An antibody that binds the PadR N-terminal domain-containing transcription regulator of a Heimdallarchaeota archaeon at the site considered here must solve a problem of mixed chemistry. On this largely helical surface, leucine and valine lie among polar amides and charges of both signs. Covering the nonpolar groups is favorable, but stripping water from their polar neighbors is costly unless the binder supplies new partners.

The target sequence was: MDELEDQYSKWKGQLNRGLIEFVTLLLLRKERHGYDILQLIRANIPVAEEIADGPIYALLSRLKHRGFLSSKLLQKQGKNRRYFSLTSSGVNLLQKMLQDWEIITSAIGEFQDISES

The starting antibody Fv, which served as the first working design, was: VH: EVQLQESGPSLVKPSQTLSLTCSVTGDSVSRRSWSWIRKFPGNKLEYMGYIRRNGDTYYHPSLKSRISITRDTSKNQYYLQLNSVTTEDTATYYCARGGLDYWGQGTSVTVSS VL: DIVLTQSPATLSVTPGDSVSLSCRASQSLLIDLHWYQQKSHESPRLLIKYANVLRSGIPSRFSGSGSGTDFTLSINSVETEDFGMYFCQQDDELPYTFGGGTKLEIK

Backbone model:
Amino acid sequence: MDELEDQYSKWKGQLNRGLIEFVTLLLLRKERHGYDILQLIRANIPVAEEIADGPIYALLSRLKHRGFLSSKLLQKQGKNRRYFSLTSSGVNLLQKMLQDWEIITSAIGEFQDISES
Amino acid sequence: EVQLQESGPSLVKPSQTLSLTCSVTGDSVSRRSWSWIRKFPGNKLEYMGYIRRNGDTYYHPSLKSRISITRDTSKNQYYLQLNSVTTEDTATYYCARGGLDYWGQGTSVTVSS
Amino acid sequence: DIVLTQSPATLSVTPGDSVSLSCRASQSLLIDLHWYQQKSHESPRLLIKYANVLRSGIPSRFSGSGSGTDFTLSINSVETEDFGMYFCQQDDELPYTFGGGTKLEIK
């Protein structure tokens, strides 16, 4: 058995749990339905390309229940679909996550630039 | 550290094609979106367009018939071509990373006979 | 196109003063409004993204606020290095657009 591939798969799983929530809020700066979110994540985030639709819809339901999202049915081209958008609380949560992301990526960049032994 | 540097002619005659190169160090042209912006005399900034990680492009509608943005991932460069220039294309041209978080120094281009 | 209107066009201050710069959008942006500084003979420098997220490495005397159509860049206790042009920029809708700028100059 390849210990490298197994450990990498575990790391990807843990990374995706928090990452997908952040990315979902980021994408919802535009009003979107759940399938659109799923397709954008799969197409643009390689570590999450195999994410199933169940986890996305469960996340959307949880975030709505906690007051970070609102939703409404919209009819487009004869189809009713449930669209989600951020509430003011959802915007505030997203902005906190964006600030933390800035700090994290800056810190990682500095660790990569350390060249002295 | 990510660095961008524009290069190309500083003087171009009307009706000619302006060709600019952006050389990138500290990041990979293939991993992100990349933009061109220009600043006219009088401090007006105009977003010209981008090339996405997947190669898809966007061009400002006023430039759509004249502009091309391309890249060469093996050289870690991307390019601006602007056809049929007029004196109204006189500006400082900047390359920038997709979120406009890193900019080149800018290159001044004059379109004149 | 989304028009960004910056005011005032010029702001003359003494180092140590606190100032606020305004950017008003012709339609709601939610938080897709970003602030840049450009000093003479330099390229623009990103200060604030998403209305209020301070870029790493930018001094904490800079802050952003607002959402929707009205946005503010604040500088608490202006330093001599802060003089120059300030631009807001939106990426909510293509084509992306910039404001006309505010010049911050020494009194």

Residues are numbered sequentially along each chain, and antibody residues are marked heavy or light. All structures and binding outcomes described here were computed, and none was measured.

## Mutant 1: light Y50Q

With light Y50Q in CDR-L2, the antibody was predicted to bind far worse. The tyrosine had rested against target L98 and made a backbone hydrogen bond to target Q95. The mutant could not be placed reliably on the target. Since glutamine offers the same backbone, loss of the ring was the likely cause.

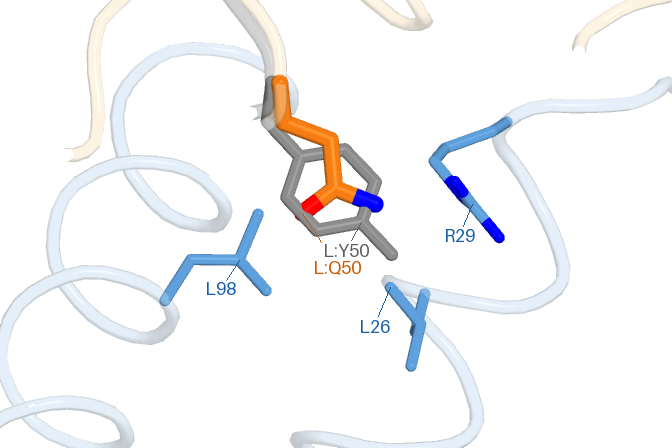
Light Y50Q is shown with the old side chain in gray, the new one in orange, and target L26, R29 and L98 in blue. These views use one predicted model apiece and draw its polar contacts as dashes; some don't hold up in repeat predictions, and the text doesn't count them.

## Mutant 2: light D92W

Light D92W in CDR-L3 was predicted to stabilize the complex, and it entered the working design. The aspartate had formed a salt bridge with target K30. Tryptophan gave that up, kept the backbone hydrogen bond to the same lysine, and lay against target R29 and K30. Arginine and lysine have long hydrocarbon stems, and covering these was probably worth more than the charge pair.

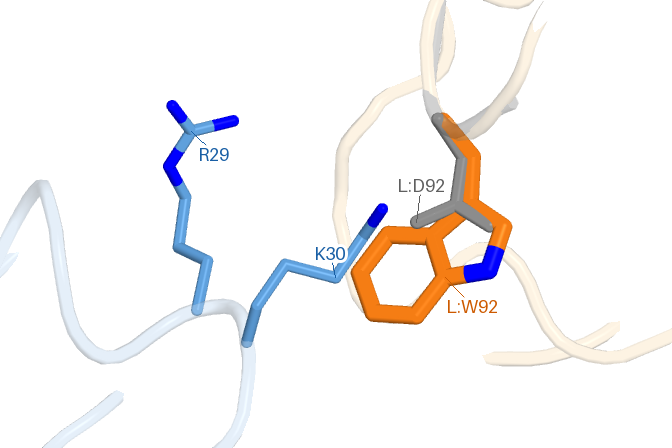
Light D92W is shown beside target R29 and K30.

## Mutant 3: light V53D, L54G and W92Y

Combining light V53D, L54G and W92Y made binding far less likely, by the model. Light V53 had touched target L98 and Q99, the light L54 backbone had bonded to target Q99, and light W92 had covered target R29 and K30. No dependable structure emerged. A charge beside a leucine and a loop loosened by glycine were both plausible causes.

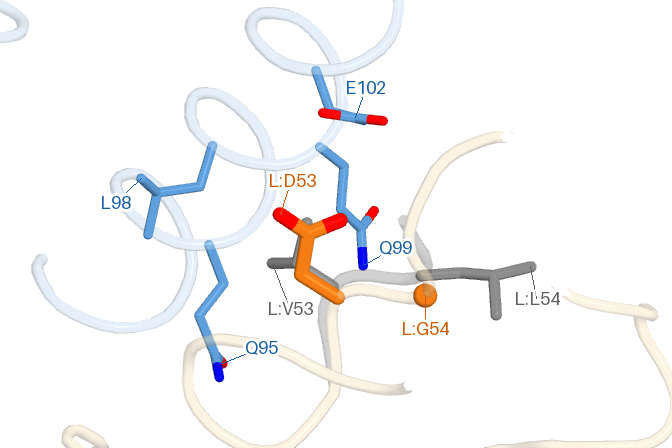
Light V53D and L54G are shown with target Q95, L98, Q99 and E102.

## Mutant 4: light Y50Q and N52S

The mutant carrying light Y50Q and N52S was expected to be a weaker binder. Light S52 hydrogen-bonded to target Q95, as the asparagine had. Light Q50 still reached target L98 but lacked the backbone bond to target Q95. Together with the first mutant, this pointed toward the missing tyrosine.

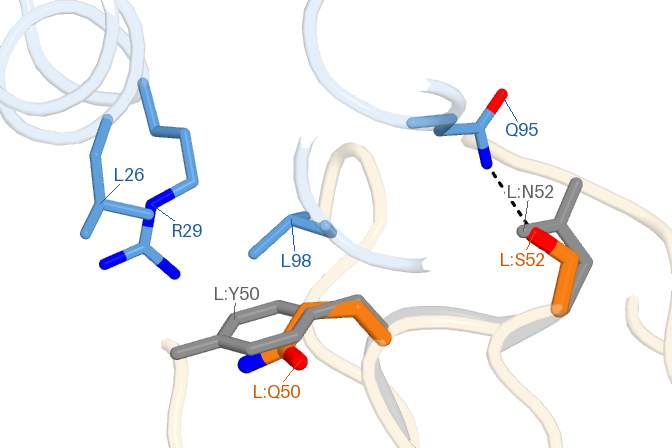
Light Y50Q and N52S appear with target L26, R29, Q95 and L98.

## Mutant 5: light L30Y, D32E and V53M

Together, light L30Y, D32E and V53M were predicted to destabilize the complex severely. In CDR-L1, light L30 had contacted target R29 and V91, and light D32 had formed a salt bridge with that arginine. Light V53 had sat against target L98 and Q99. All three replacements were larger, so crowding was possible, but the model gave no trustworthy arrangement in which to check.

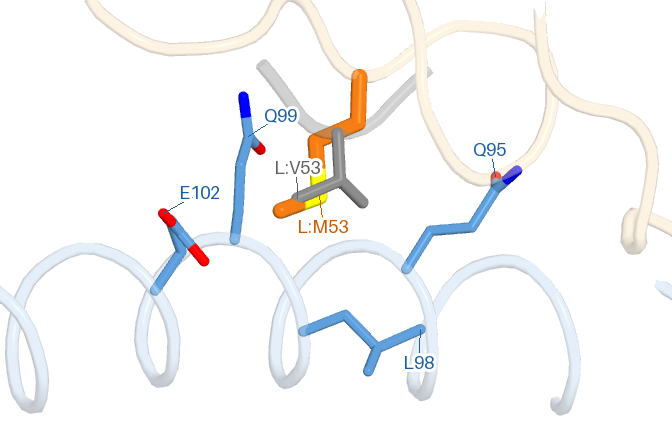
Light V53M is shown near target Q95, L98, Q99 and E102.

## Mutant 6: light I31L, D32N and L54V

Light I31L, D32N and L54V gave a mutant predicted to bind far worse, with no well-defined position on the target. Light I31 had leaned on target R29 and Q95, and light L54 had bonded to target Q99 through its backbone. Neutral asparagine could not preserve the salt bridge from light D32 to target R29, a likely cost that was not tested separately.

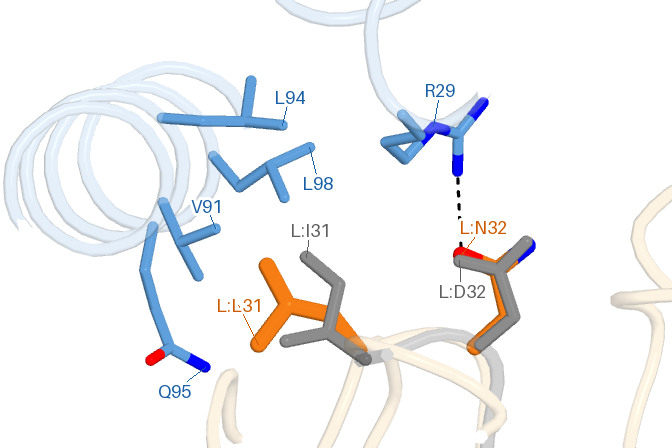
Light I31L and D32N appear with target R29, V91, L94, Q95 and L98.

## Mutant 7: light K49Y and L54I

With light K49Y and L54I, the antibody was predicted to bind better, and both substitutions were kept. At light 49, a framework position, a salt bridge to target E102 became a hydrogen bond while the packing remained. Light I54 preserved the backbone bond to target Q99, and light Y50 gained contact with target R29. Tyrosine may have been cheaper to desolvate than lysine, although neither substitution could be credited alone.

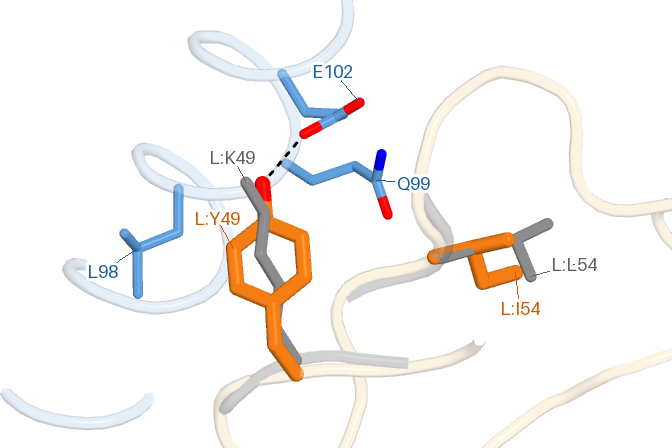
Light K49Y and L54I are shown with target L98, Q99 and E102.

## Mutant 8: heavy R53G and light Y50H

Heavy R53G with light Y50H was predicted to destabilize the complex. In CDR-H2, glycine lost the hydrogen bond that heavy R53 had made to target N44. Light H50 retained the contacts with target Q95 and L98 but, unlike tyrosine, did not reach target L26 or R29. Either loss could have mattered.

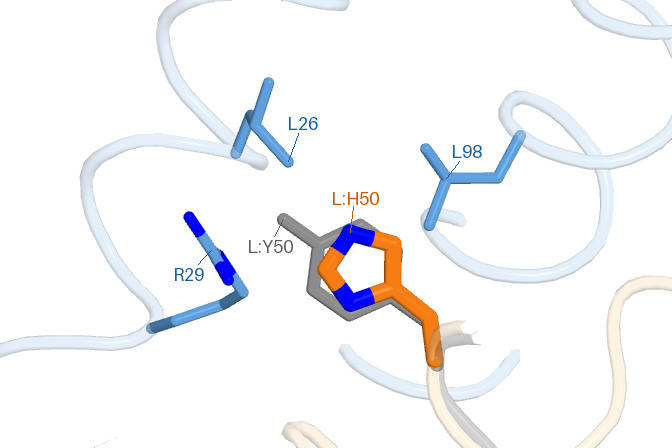
Light Y50H is shown beside target L26, R29 and L98.

## Mutant 9: light I54P, R55D and W92D

By the model, the mutant with light I54P, R55D and W92D was far less likely to bind, and its placement was uncertain. Proline lacks an amide hydrogen and may have disrupted the backbone bond to target Q99. Light R55 had only grazed target E102, but aspartate there could have repelled it. The last substitution removed the ring that had covered target R29 and K30.

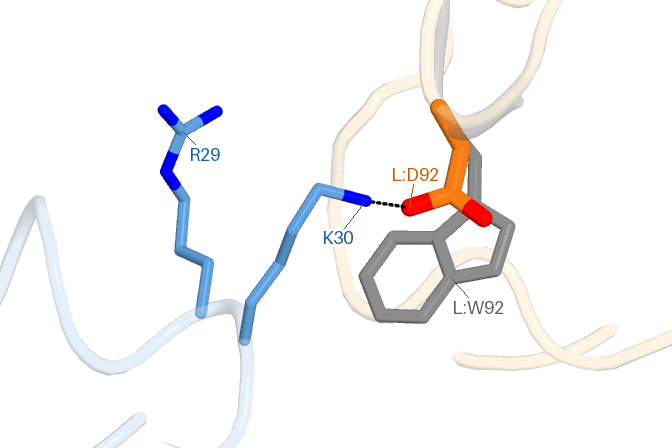
Light W92D appears with target R29 and K30.

## Mutant 10: light W92R

Light W92R left predicted binding essentially unchanged, so the working design kept tryptophan. Arginine preserved the backbone bond to target K30 and replaced the ring's packing with a hydrogen bond to the backbone of target R29. Light D32 also lost its packing against target R29. The new polar contact apparently offset these losses.

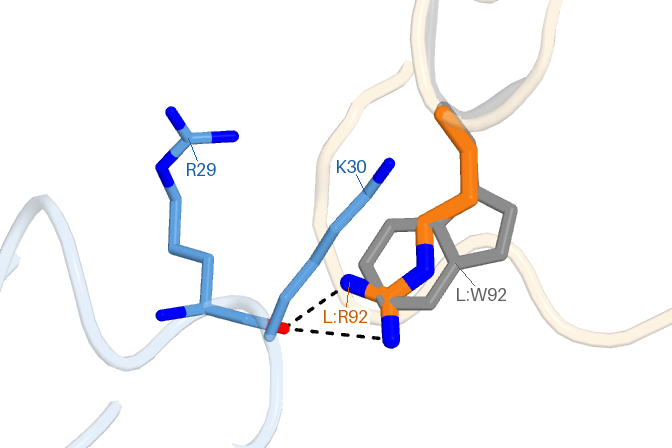
Light W92R is shown beside target R29 and K30.

## Mutant 11: light V53Y

Light V53Y alone was expected to make a far weaker binder. Valine had fitted against target L98 and Q99, whereas tyrosine yielded no credible bound structure. The simplest inference was that the space against this helix could not accommodate a large ring.

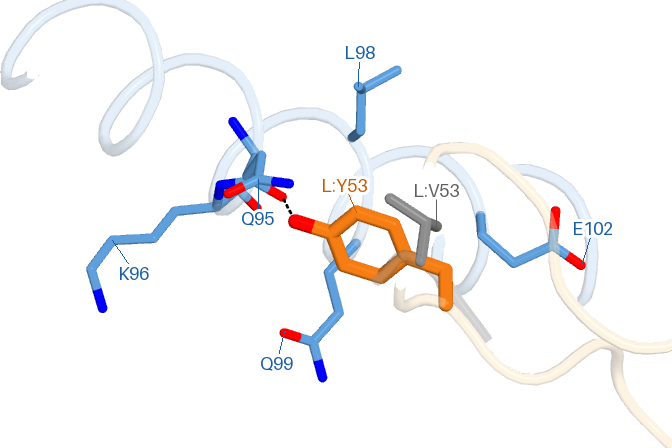
Light V53Y is shown with target Q95, K96, L98, Q99 and E102.

## Mutant 12: light L30M, D32E and V53I

The combination of light L30M, D32E and V53I was predicted to bind far worse. Light M30 lost target V91, light E32 kept the salt bridge, and light I53 added target Q95 to the valine's contacts. Target R29 lost its contact with light I31 and gained a hydrogen bond from light Y50. These modest shifts did not readily explain so large a decline.

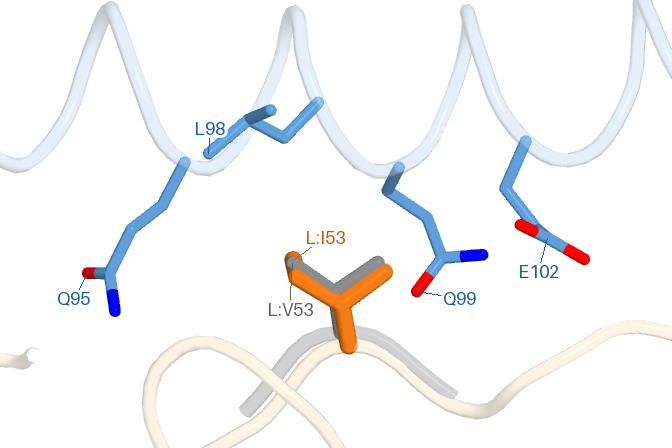
Light V53I appears with target Q95, L98, Q99 and E102.

## Mutant 13: heavy R53S and light I31V

Heavy R53S and light I31V made binding less likely, by the model. The serine lost the hydrogen bond to target N44, and the shorter light V31 touched target V91 instead of R29 and Q95. As before, the removal of heavy R53 came with a second change, so its own cost remained unknown.

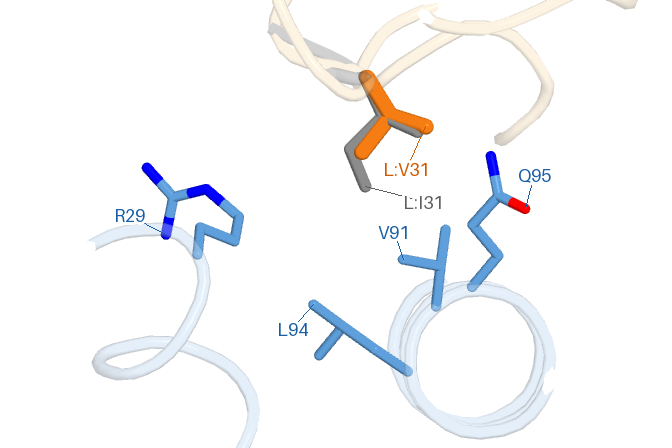
Light I31V is shown near target R29, V91, L94 and Q95.

## Mutant 14: heavy R32N, light N52T and light W92R

The mutant with heavy R32N, light N52T and light W92R was expected to be a stronger binder and became the working design. Neither residue at heavy 32, in CDR-H1, made a lasting target contact. Light T52 kept the hydrogen bond to target Q95 and added packing against it, while light R92 behaved as in mutant 10. Because light W92R alone had been neutral, threonine's methyl group was a plausible source of the gain, though an indirect effect of heavy R32N remained possible.

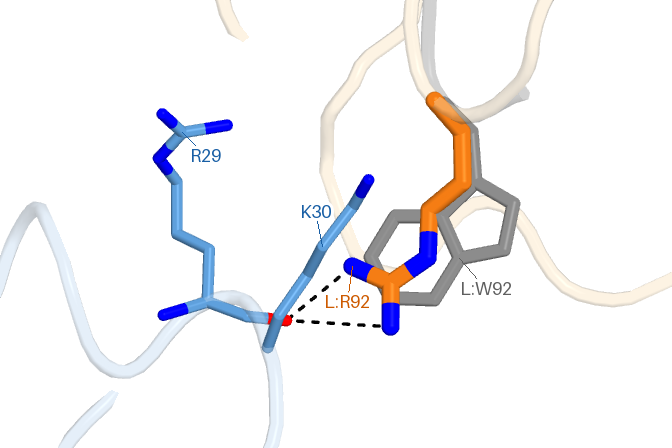
Light W92R appears with target R29 and K30.

## Mutant 15: light T52E

Light T52E was predicted to destabilize the complex. Both residues touched target Q95 and hydrogen-bonded to it, so the contacts did not explain the difference. A flexible, charged side chain may have cost more to immobilize and desolvate.

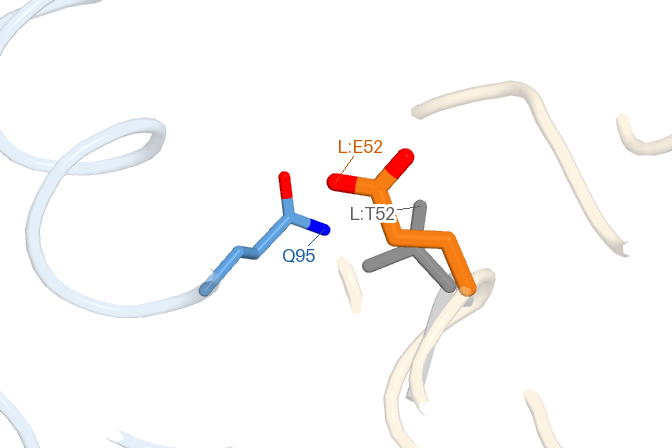
Light T52E is shown beside target Q95.

## Mutant 16: light I31L, D32Q and R92Q

With light I31L, D32Q and R92Q, the antibody was predicted to bind far worse. Light L31 added contacts with target V91 and L94, and light Y50 gained a hydrogen bond to target R29. However, light Q32 lost the salt bridge and only brushed that arginine, light Q92 made no persistent contact, and light T52 lost its hydrogen bond to target Q95. The extra packing apparently could not repay these polar losses.

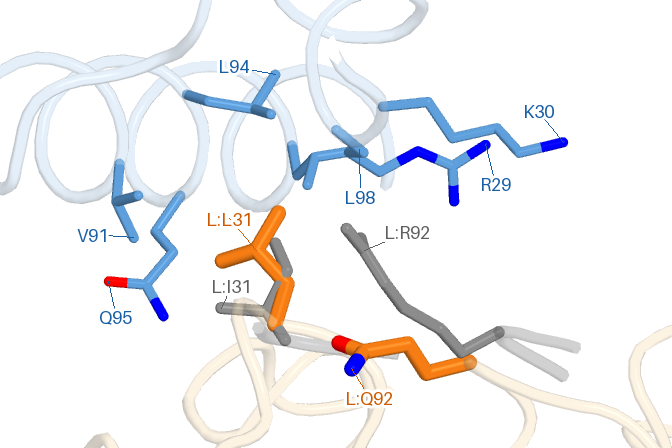
Light I31L and R92Q are shown with target R29, K30, V91, L94, Q95 and L98.

## The final design and what the target favored

The best design overall was mutant 14, which carried heavy R32N and light K49Y, N52T, L54I and D92R relative to the start. It was predicted to bind far better than the starting antibody, with moderate confidence in the modelled interface.

Its sequence was: VH: EVQLQESGPSLVKPSQTLSLTCSVTGDSVSRNSWSWIRKFPGNKLEYMGYIRRNGDTYYHPSLKSRISITRDTSKNQYYLQLNSVTTEDTATYYCARGGLDYWGQGTSVTVSS VL: DIVLTQSPATLSVTPGDSVSLSCRASQSLLIDLHWYQQKSHESPRLLIYYATVIRSGIPSRFSGSGSGTDFTLSINSVETEDFGMYFCQQDRELPYTFGGGTKLEIK

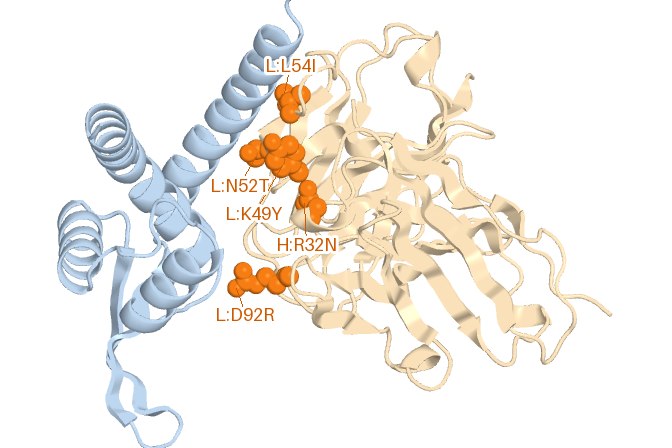
The final complex is shown with the target in pale blue, the antibody in pale orange, and side chains that differ from the start as orange spheres.

The predictions favored an interface carried mainly by the light chain. Around target R29, they favored aliphatic light L30 and I31 beside the short, negatively charged light D32. At light 92, next to target R29 and K30, tryptophan's packing and arginine's hydrogen bonding served about equally, and aspartate was less suitable despite its complementary charge.

Along the helix bearing target Q95 to E102, the favored residues were tyrosine at light 50, a small polar threonine at light 52, a compact valine at light 53 and a hydrogen-bonding tyrosine at light 49. Light I54 added a backbone bond to target Q99, and light S56 bonded to target E102 and S106. Elsewhere, heavy R53 reached target N44.

Single substitutions argued most directly against glutamine at light 50, glutamate at light 52 and a large ring at light 53. Combined substitutions suggested, less certainly, avoiding a longer or neutral residue at light 32, glycine or proline at light 54, and a short side chain at heavy 53.